# Refining a nanobody against a CsgD family regulator

Our target is a DNA-binding CsgD family transcriptional regulator from Seleniivibrio: MLKRKELTSILDFSLELLNLRTYSGFTSTVMGLKGLFEFDFVHIGAVYFSEEWKMQTFYTNLNVMKEWSPYQYSTSHAPNDPVYHMVSAGKTMMWWEELPPAITTAVGTESSLPNLCGYSFSKVAPDKSRTAVISFGGREFFKNERTEELLYYIYPHLANAYYRLSEMNDIDPGLISGREMDVLRWLKAGKTSWEISKILDISENTVNFHIKNIKRKLNATNRQHAVAIAIANSIIS

Our starting binder is this nanobody: QVQLVESGGGLVQVGGSLRLSCVVSGSVSSFPGMGWYRQAPGKRREMVADIYIFDYKEYAGSVKGRFTISRDNAKKTSYLQMNNVKPEDTGVYYCRLVSSGEYWGQGTQVTVSS

Modelled complex:
């Protein structure tokens, strides 16, 4: 059971997250959690429900000294990944004796952190386009009822801060919505805006609006450039 | 208007001590991160020390054990205590605040003389 000091810390943490508008503010707030419990990394990503599910990483703090990068982006795809089953089953929390590949790939695929343990928490986006998955862990991280309870109260605020930051126009260009992802995949297949409109049963003007947003988010000059950037950054395959 | 004003810089002898202060003024509702960075002429600005909520602190390797960062949220102030200073500590020291945005001070010169 959490003590009064710990409950006060959760409230203070929540207040700090409420007004964040930059990744640097988010990073500073998350780093402060090291004053409350031990961990090696934190990872925040989103699982997208489409024909081909994937996790896109939006934040990781691998090693305390690693510089935060708003353009650090990776995508993982594994049909049988435990993270997918967690999200599909609607589970809000999991303890992992061995972190799922979708997470370990994002935090250190070159074998820098083998055999990591950790917790993952999930929260569906308000618009239901994706599910945030927030993970804490490390090599010396262990299953602990106090840490689990603390994270249980913290994770919704982290998820909401992520969703808010991802909706702001001055953040990571890799924040492609589920509908924008659908449009982007058909653009890759060479379809015109009219063809995409018929495929997705939406107006051509709506398709062009999504393409405009895709180009802005990827900092692309035209739709072909947007597809090239998306492939190069593993946003699509 | 958020402003950061550094003070306490100046000339200090090798092995001596100096305390830098940074006062934050203006409408700031939260202080998730405060820090000190430094820049020597012709070099990149580098992190010296950061302090986060819950008093978690980080230091550059070159200053660990010699420098101590602290803060007083009631006074909206961060401090950098510099002990046993070395010639390589010479540079312009900038206060940094991470809050609703990222804010920097004008800098204060620290010069370590032999």
């Amino acid at each position: 059971m959490l003590k009064r000091k710990e409950l006060t810390s959760i409230l203070d943490f929540s207040l700090e997250l409420l007004n964040l508008r930059t990744y640097s503010g988010f990073t500073s707030t998350v780093m402060g959690l090291k004053g409350l419990f031990e961990f090696d990394f934190v990872h925040i990503g989103a699982v997208y429900f489409s024909e081909e599910w994937k996790m896109q990483t939006f934040y990781t703090n691998l090693n305390v000294m690693k510089e935060w990068s708003p353009y650090q982006y990776s995508t993982s795809h594994a049909p049988n990944d435990p993270v997918y089953h967690m999200v599909s089953a609607g589970k809000t929390m999991m303890w992992w004796e061995e972190l799922p590949p979708a997470i370990t790939t994002a935090v250190g695929t070159e074998s820098s952190l083998p055999n990591l343990c950790g917790y993952s928490f999930s929260k569906v986006a308000p618009d239901k386009s994706r599910t945030a998955v927030i993970s804490f862990g490390g090599r010396e991280f262990f299953k602990n009822e106090r840490t689990e309870e603390l994270l249980y109260y913290i994770y919704p605020h982290l998820a909401n801060a992520y969703y808010r930051l991802s909706e702001m126009n001055d953040i990571d260009p890799g924040l492609i919505s589920g509908r924008e992802m659908d449009v982007l995949r058909w653009l890759k297949a060479g379809k015109t805006s009219w063809e995409i409109s018929k495929i997705l049963d939406i107006s051509e003007n709506t398709v062009n609006f999504h393409i405009k947003n895709i180009k802005r988010k990827l900092n692309a000059t035209n739709r072909q450039h947007a597809v090239a950037i998306a492939i190069a950054n593993s946003i699509i395959s | 208007q958020v402003q950061l004003v550094e003070s306490g810089g100046g000339l200090v002898q090798v092995g001596g001590s100096l305390r830098l202060s940074c006062v934050v003024s203006g409408s700031v509702s939260s202080f998730p991160g405060m820090g000190w960075y430094r820049q020597a002429p012709g070099k990149r600005r580098e992190m010296v020390a950061d302090i986060y909520i819950f008093d978690y602190k980080e230091y550059a390797g070159s200053v660990k054990g010699r420098f101590t960062i602290s803060r007083d949220n009631a006074k909206k102030t961060s401090y950098l205590q510099m002990n046993n200073v070395k010639p390589e500590d010479t540079g312009v020291y900038y206060c940094r605040l991470v809050s609703s945005g990222e804010y920097w001070g004008q800098g204060t010169q620290v010069t370590v003389s032999s």

Let's look at the site, numbering each chain sequentially rather than by antibody convention. It is mostly helical and lies between target Ser9 and Leu36. The binder meets it with Ser30 and Pro32 from CDR1, Tyr52, Ile53, Phe54 and Tyr56 from CDR2, and Val98 from CDR3.

All structures and binding effects here are computed, not measured. Each variant builds on the best design so far, the parent sequence.

## Y52P

We begin by putting proline in place of binder Tyr52, which rests against target Ser28, Met31 and Gly32. The model suggests that Y52P leaves affinity far lower than before. No reliable pose emerges, perhaps because proline both removes the ring and constrains the backbone.

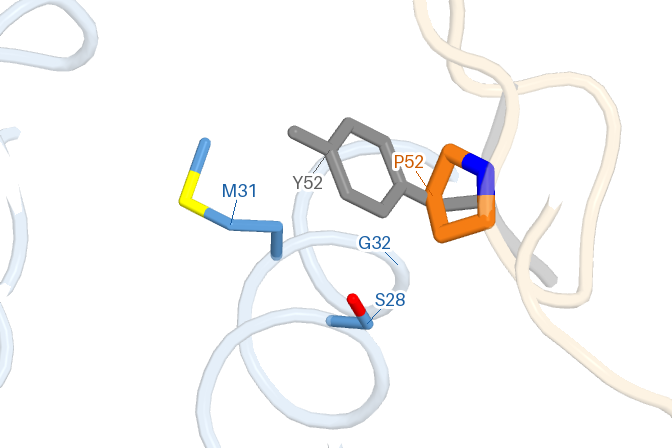
Y52P overlaid on the parent's pose, with the old side chain gray, the new one orange, and target Ser28, Met31 and Gly32 blue. Here and below, any dashes link polar atoms that lie close in one sampled model; the text follows the consensus of the predictions, so the two can differ.

## F54M/G101S

Binder Phe54 contacts target Ser9, Phe13, Leu33, Gly35 and Leu36, while Gly101 in CDR3 grazes target Thr22. Changing them to methionine and serine yields a looser predicted binder. Met54 trades target Gly35 for Gly32, and Ser101 stays peripheral. Losing the ring may be the cost, but we cannot separate the two replacements.

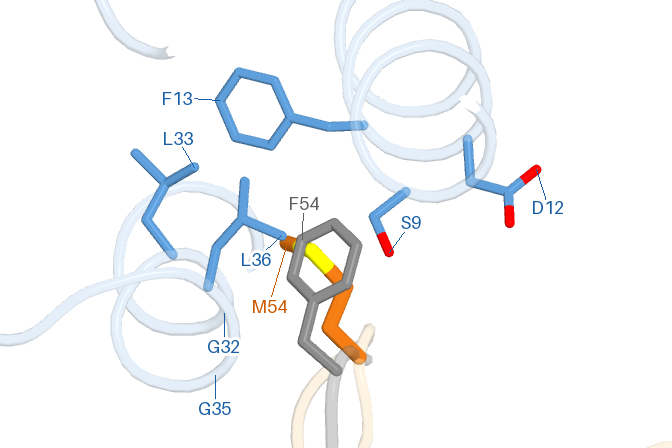
F54M among target Ser9, Phe13, Gly32, Leu33, Gly35 and Leu36.

## Y56F

Now we take the hydroxyl off binder Tyr56, which lies against target Met31 and Lys34. According to the prediction, the binder is no better or worse at holding the target. Phenylalanine keeps both contacts, so the hydroxyl seems dispensable. The parent sequence retains tyrosine.

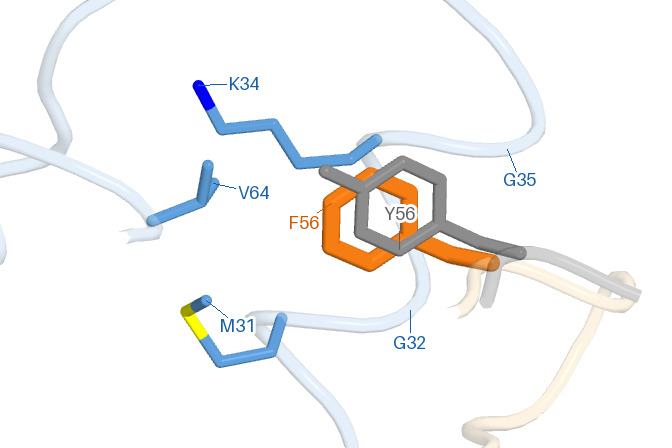
Y56F beside target Met31 and Lys34.

## I53L

Binder Ile53, touching target Glu16, Thr29 and Gly32, becomes leucine. The computed effect on binding is positive, and we carry I53L forward. Leu53 keeps Glu16 and Thr29 but loses Gly32. The contacts don't explain the gain, though moving the branch away from the backbone may ease the fit.

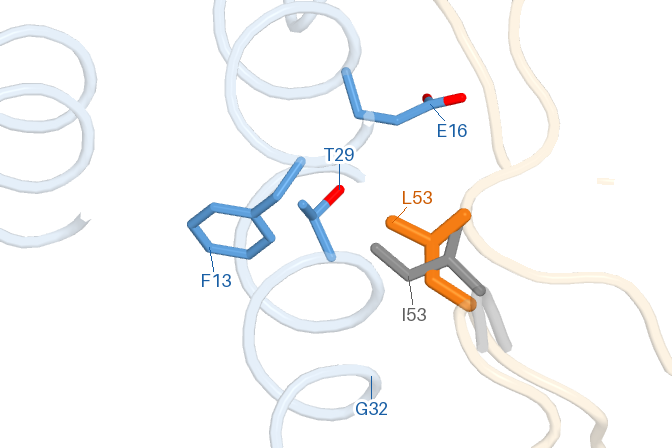
I53L with target Phe13, Glu16, Thr29 and Gly32.

## Y56K

Back at binder Tyr56, we offer target Met31 and Lys34 a lysine. With Y56K installed, we expect a far inferior binder. It cannot be placed reliably on the target. Plausibly, it loses aromatic packing while bringing a positive charge near that of Lys34.

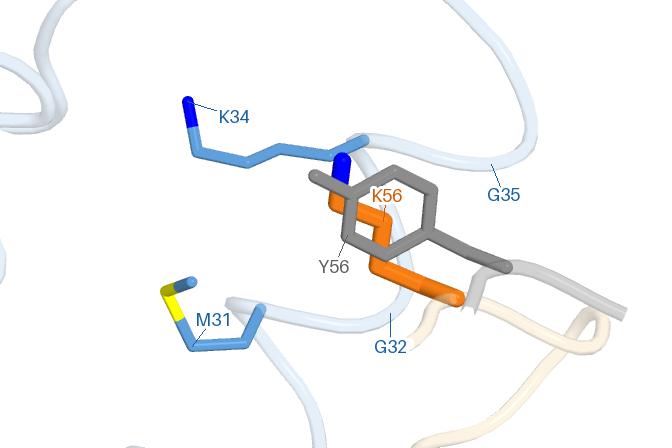
Y56K near target Met31 and Lys34.

## F54Q

In this parent sequence, binder Phe54 meets target Ser9, Phe13, Gly32, Gly35 and Leu36. What about glutamine? The model suggests that affinity falls. Gln54 keeps all but Gly32 and hydrogen-bonds to Ser9, while binder Leu53 picks up target Phe13. Apparently that bond cannot repay the loss of a ring on a largely nonpolar patch.

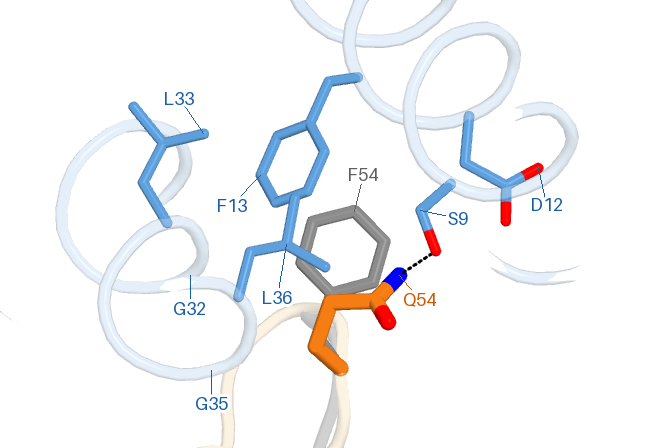
F54Q facing target Ser9, Phe13, Gly35 and Leu36.

## Y52I

Binder Tyr52 now leans on target Ser28 and Met31. Replacing it with isoleucine is predicted to yield a much looser binder. We have no trustworthy pose to inspect, but hydrophobicity alone seems insufficient; this position may need a flat ring.

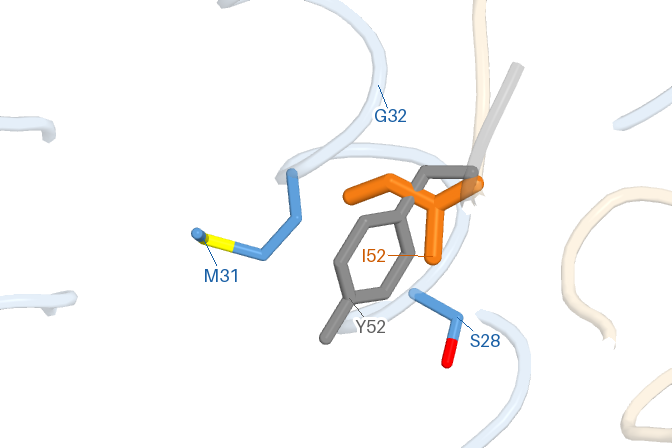
Y52I overlaid on the parent's pose, with target Ser28, Met31 and Gly32.

## G33L/Y52F

Here binder Gly33, which only brushes target Ser28, becomes leucine, and Tyr52, against target Ser28 and Met31, becomes phenylalanine. According to the prediction, the pair makes the binder better at holding the target, so both join the parent sequence. Binder Leu33 now presses on Ser28, and Phe52 preserves the ring's contacts. Added packing may help, though neither replacement can be credited alone.

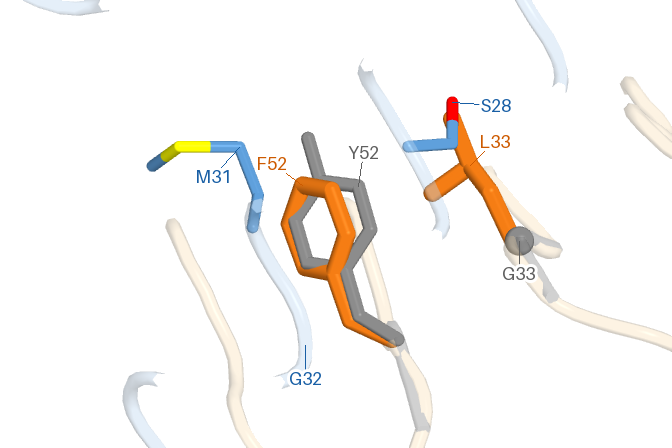
G33L/Y52F against target Ser28, Met31 and Gly32.

## P32L

Next door, binder Pro32 now sits on target Ser28 and Thr29, and we make it leucine. The modelled effect on binding is positive, and we keep P32L. Leu32 reaches target Glu16 and Gly25 instead. Binder Leu53 lets go of Glu16, and binder Val98 of target Ser24, so the new fit presumably outweighs those losses.

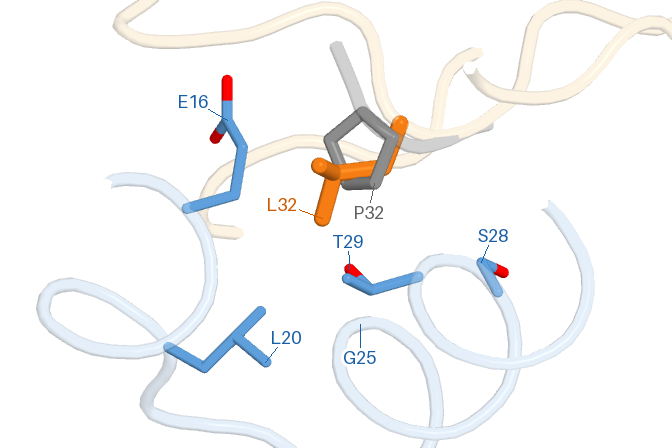
P32L among target Glu16, Gly25, Ser28 and Thr29.

## L32A

Suppose we shorten binder Leu32, lying against target Glu16 and Gly25, to alanine. With L32A installed, the binder is expected to prove inferior. Ala32 merely skims the surface, although binder Leu53 regains Glu16. A methyl group is probably too short to fill this space.

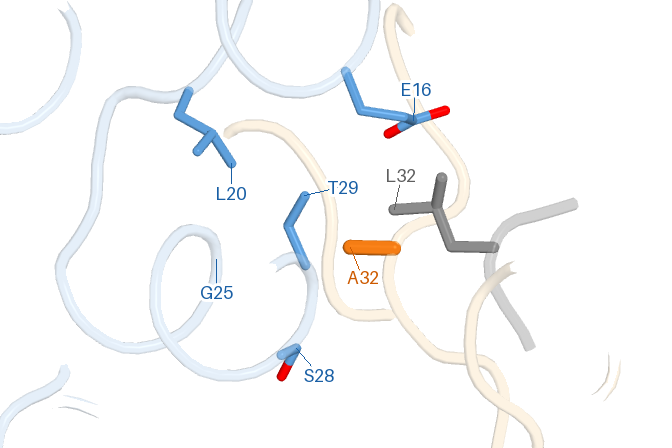
L32A with target Glu16, Gly25, Ser28 and Thr29.

## L32Y/F54L

This variant puts tyrosine at binder Leu32, beside target Glu16 and Gly25, and leucine at binder Phe54, on the patch around target Phe13. The model suggests that affinity ends up lower than before.

Tyr32 hydrogen-bonds to the target backbone at Glu16, Asn19 and Leu20, and CDR3 gains contact with target Ser24. Leu54, however, retains only target Ser9 and Leu36. That thinner packing may outweigh the new bonds, but either replacement could be responsible.

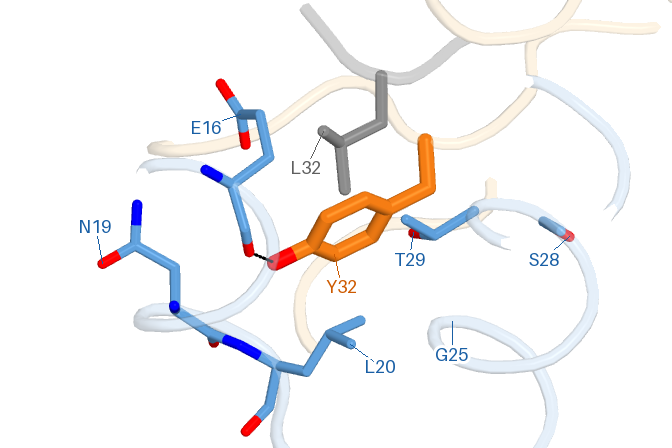
L32Y beside target Glu16, Asn19, Leu20 and Gly25.

## L32I/Y56F

We change binder Leu32, on target Glu16 and Gly25, to isoleucine, and binder Tyr56, on target Met31 and Lys34, to phenylalanine. Together they yield a looser predicted binder. Ile32 keeps Glu16 but exchanges Gly25 for target Ser28 and Thr29, while Phe56 holds its partners. Since Y56F alone is neutral in an earlier parent sequence, isoleucine's shape is the likelier cause.

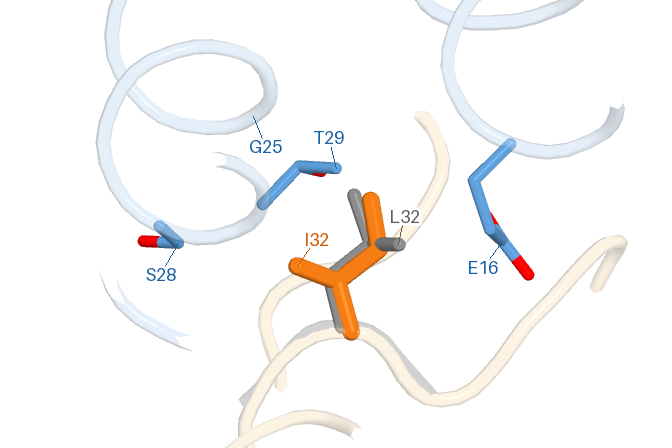
L32I with target Glu16, Gly25, Ser28 and Thr29, the parent overlaid on the new pose.

## L53F

Binder Leu53, now resting on target Thr29, becomes phenylalanine. According to the prediction, L53F makes the binder worse at holding the target. The ring leaves Thr29 for target Asp12, Phe13 and Glu16. It may be too bulky for leucine's place, and acidic neighbours are likely poor compensation.

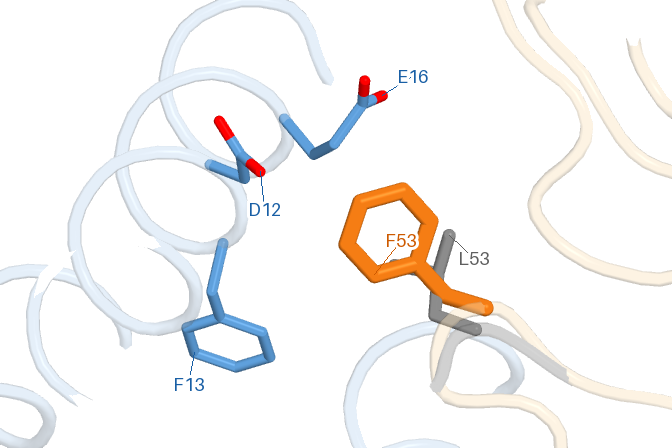
L53F with target Asp12, Phe13 and Glu16, the parent overlaid on the new pose.

## L32M

What if methionine replaces binder Leu32 against target Glu16 and Gly25? The computed effect on binding is negative. The pose shifts, Met32 touches target Leu20 and Gly25, and binder Leu53 takes over Glu16. A flexible, unbranched chain may seat the loop less firmly.

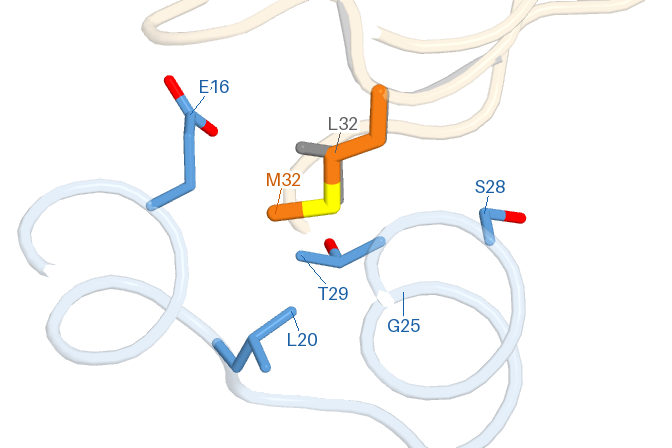
L32M with target Glu16, Leu20 and Gly25, the parent overlaid on the new pose.

## P32L/G33L/Y52F/I53L and what the target wants

Our best design carries these four replacements and is predicted to bind far better than the start, with a confidently modelled interface: QVQLVESGGGLVQVGGSLRLSCVVSGSVSSFLLMGWYRQAPGKRREMVADIFLFDYKEYAGSVKGRFTISRDNAKKTSYLQMNNVKPEDTGVYYCRLVSSGEYWGQGTQVTVSS

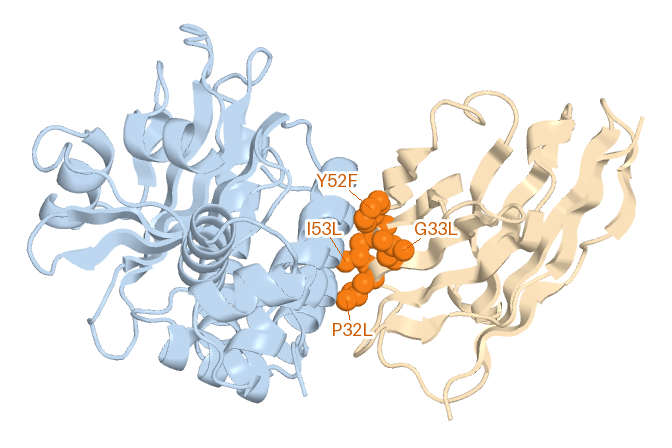
The final complex, target pale blue and binder pale orange, with the P32L/G33L/Y52F/I53L side chains as orange spheres.

So what do we take away? The predictions favor three aromatic rings in CDR2: Phe52 against target Ser28 and Met31, Phe54 against the patch around target Phe13 and Leu36, and tyrosine or phenylalanine at 56 against target Met31 and Lys34.

They also favor leucine at binder position 32, reaching target Glu16 and Gly25, and at 53, on target Thr29. Binder Leu33, tested only alongside Phe52, covers target Ser28, while binder Ser30 keeps its hydrogen bond to target Glu16.

Above all, the predictions discourage proline or isoleucine at 52 and lysine at 56. They also argue against giving up the ring at 54, adding one at 53, or exchanging Leu32 for a smaller or differently shaped side chain. On this surface, they favor well-fitted nonpolar packing over extra hydrogen bonds gained at its expense.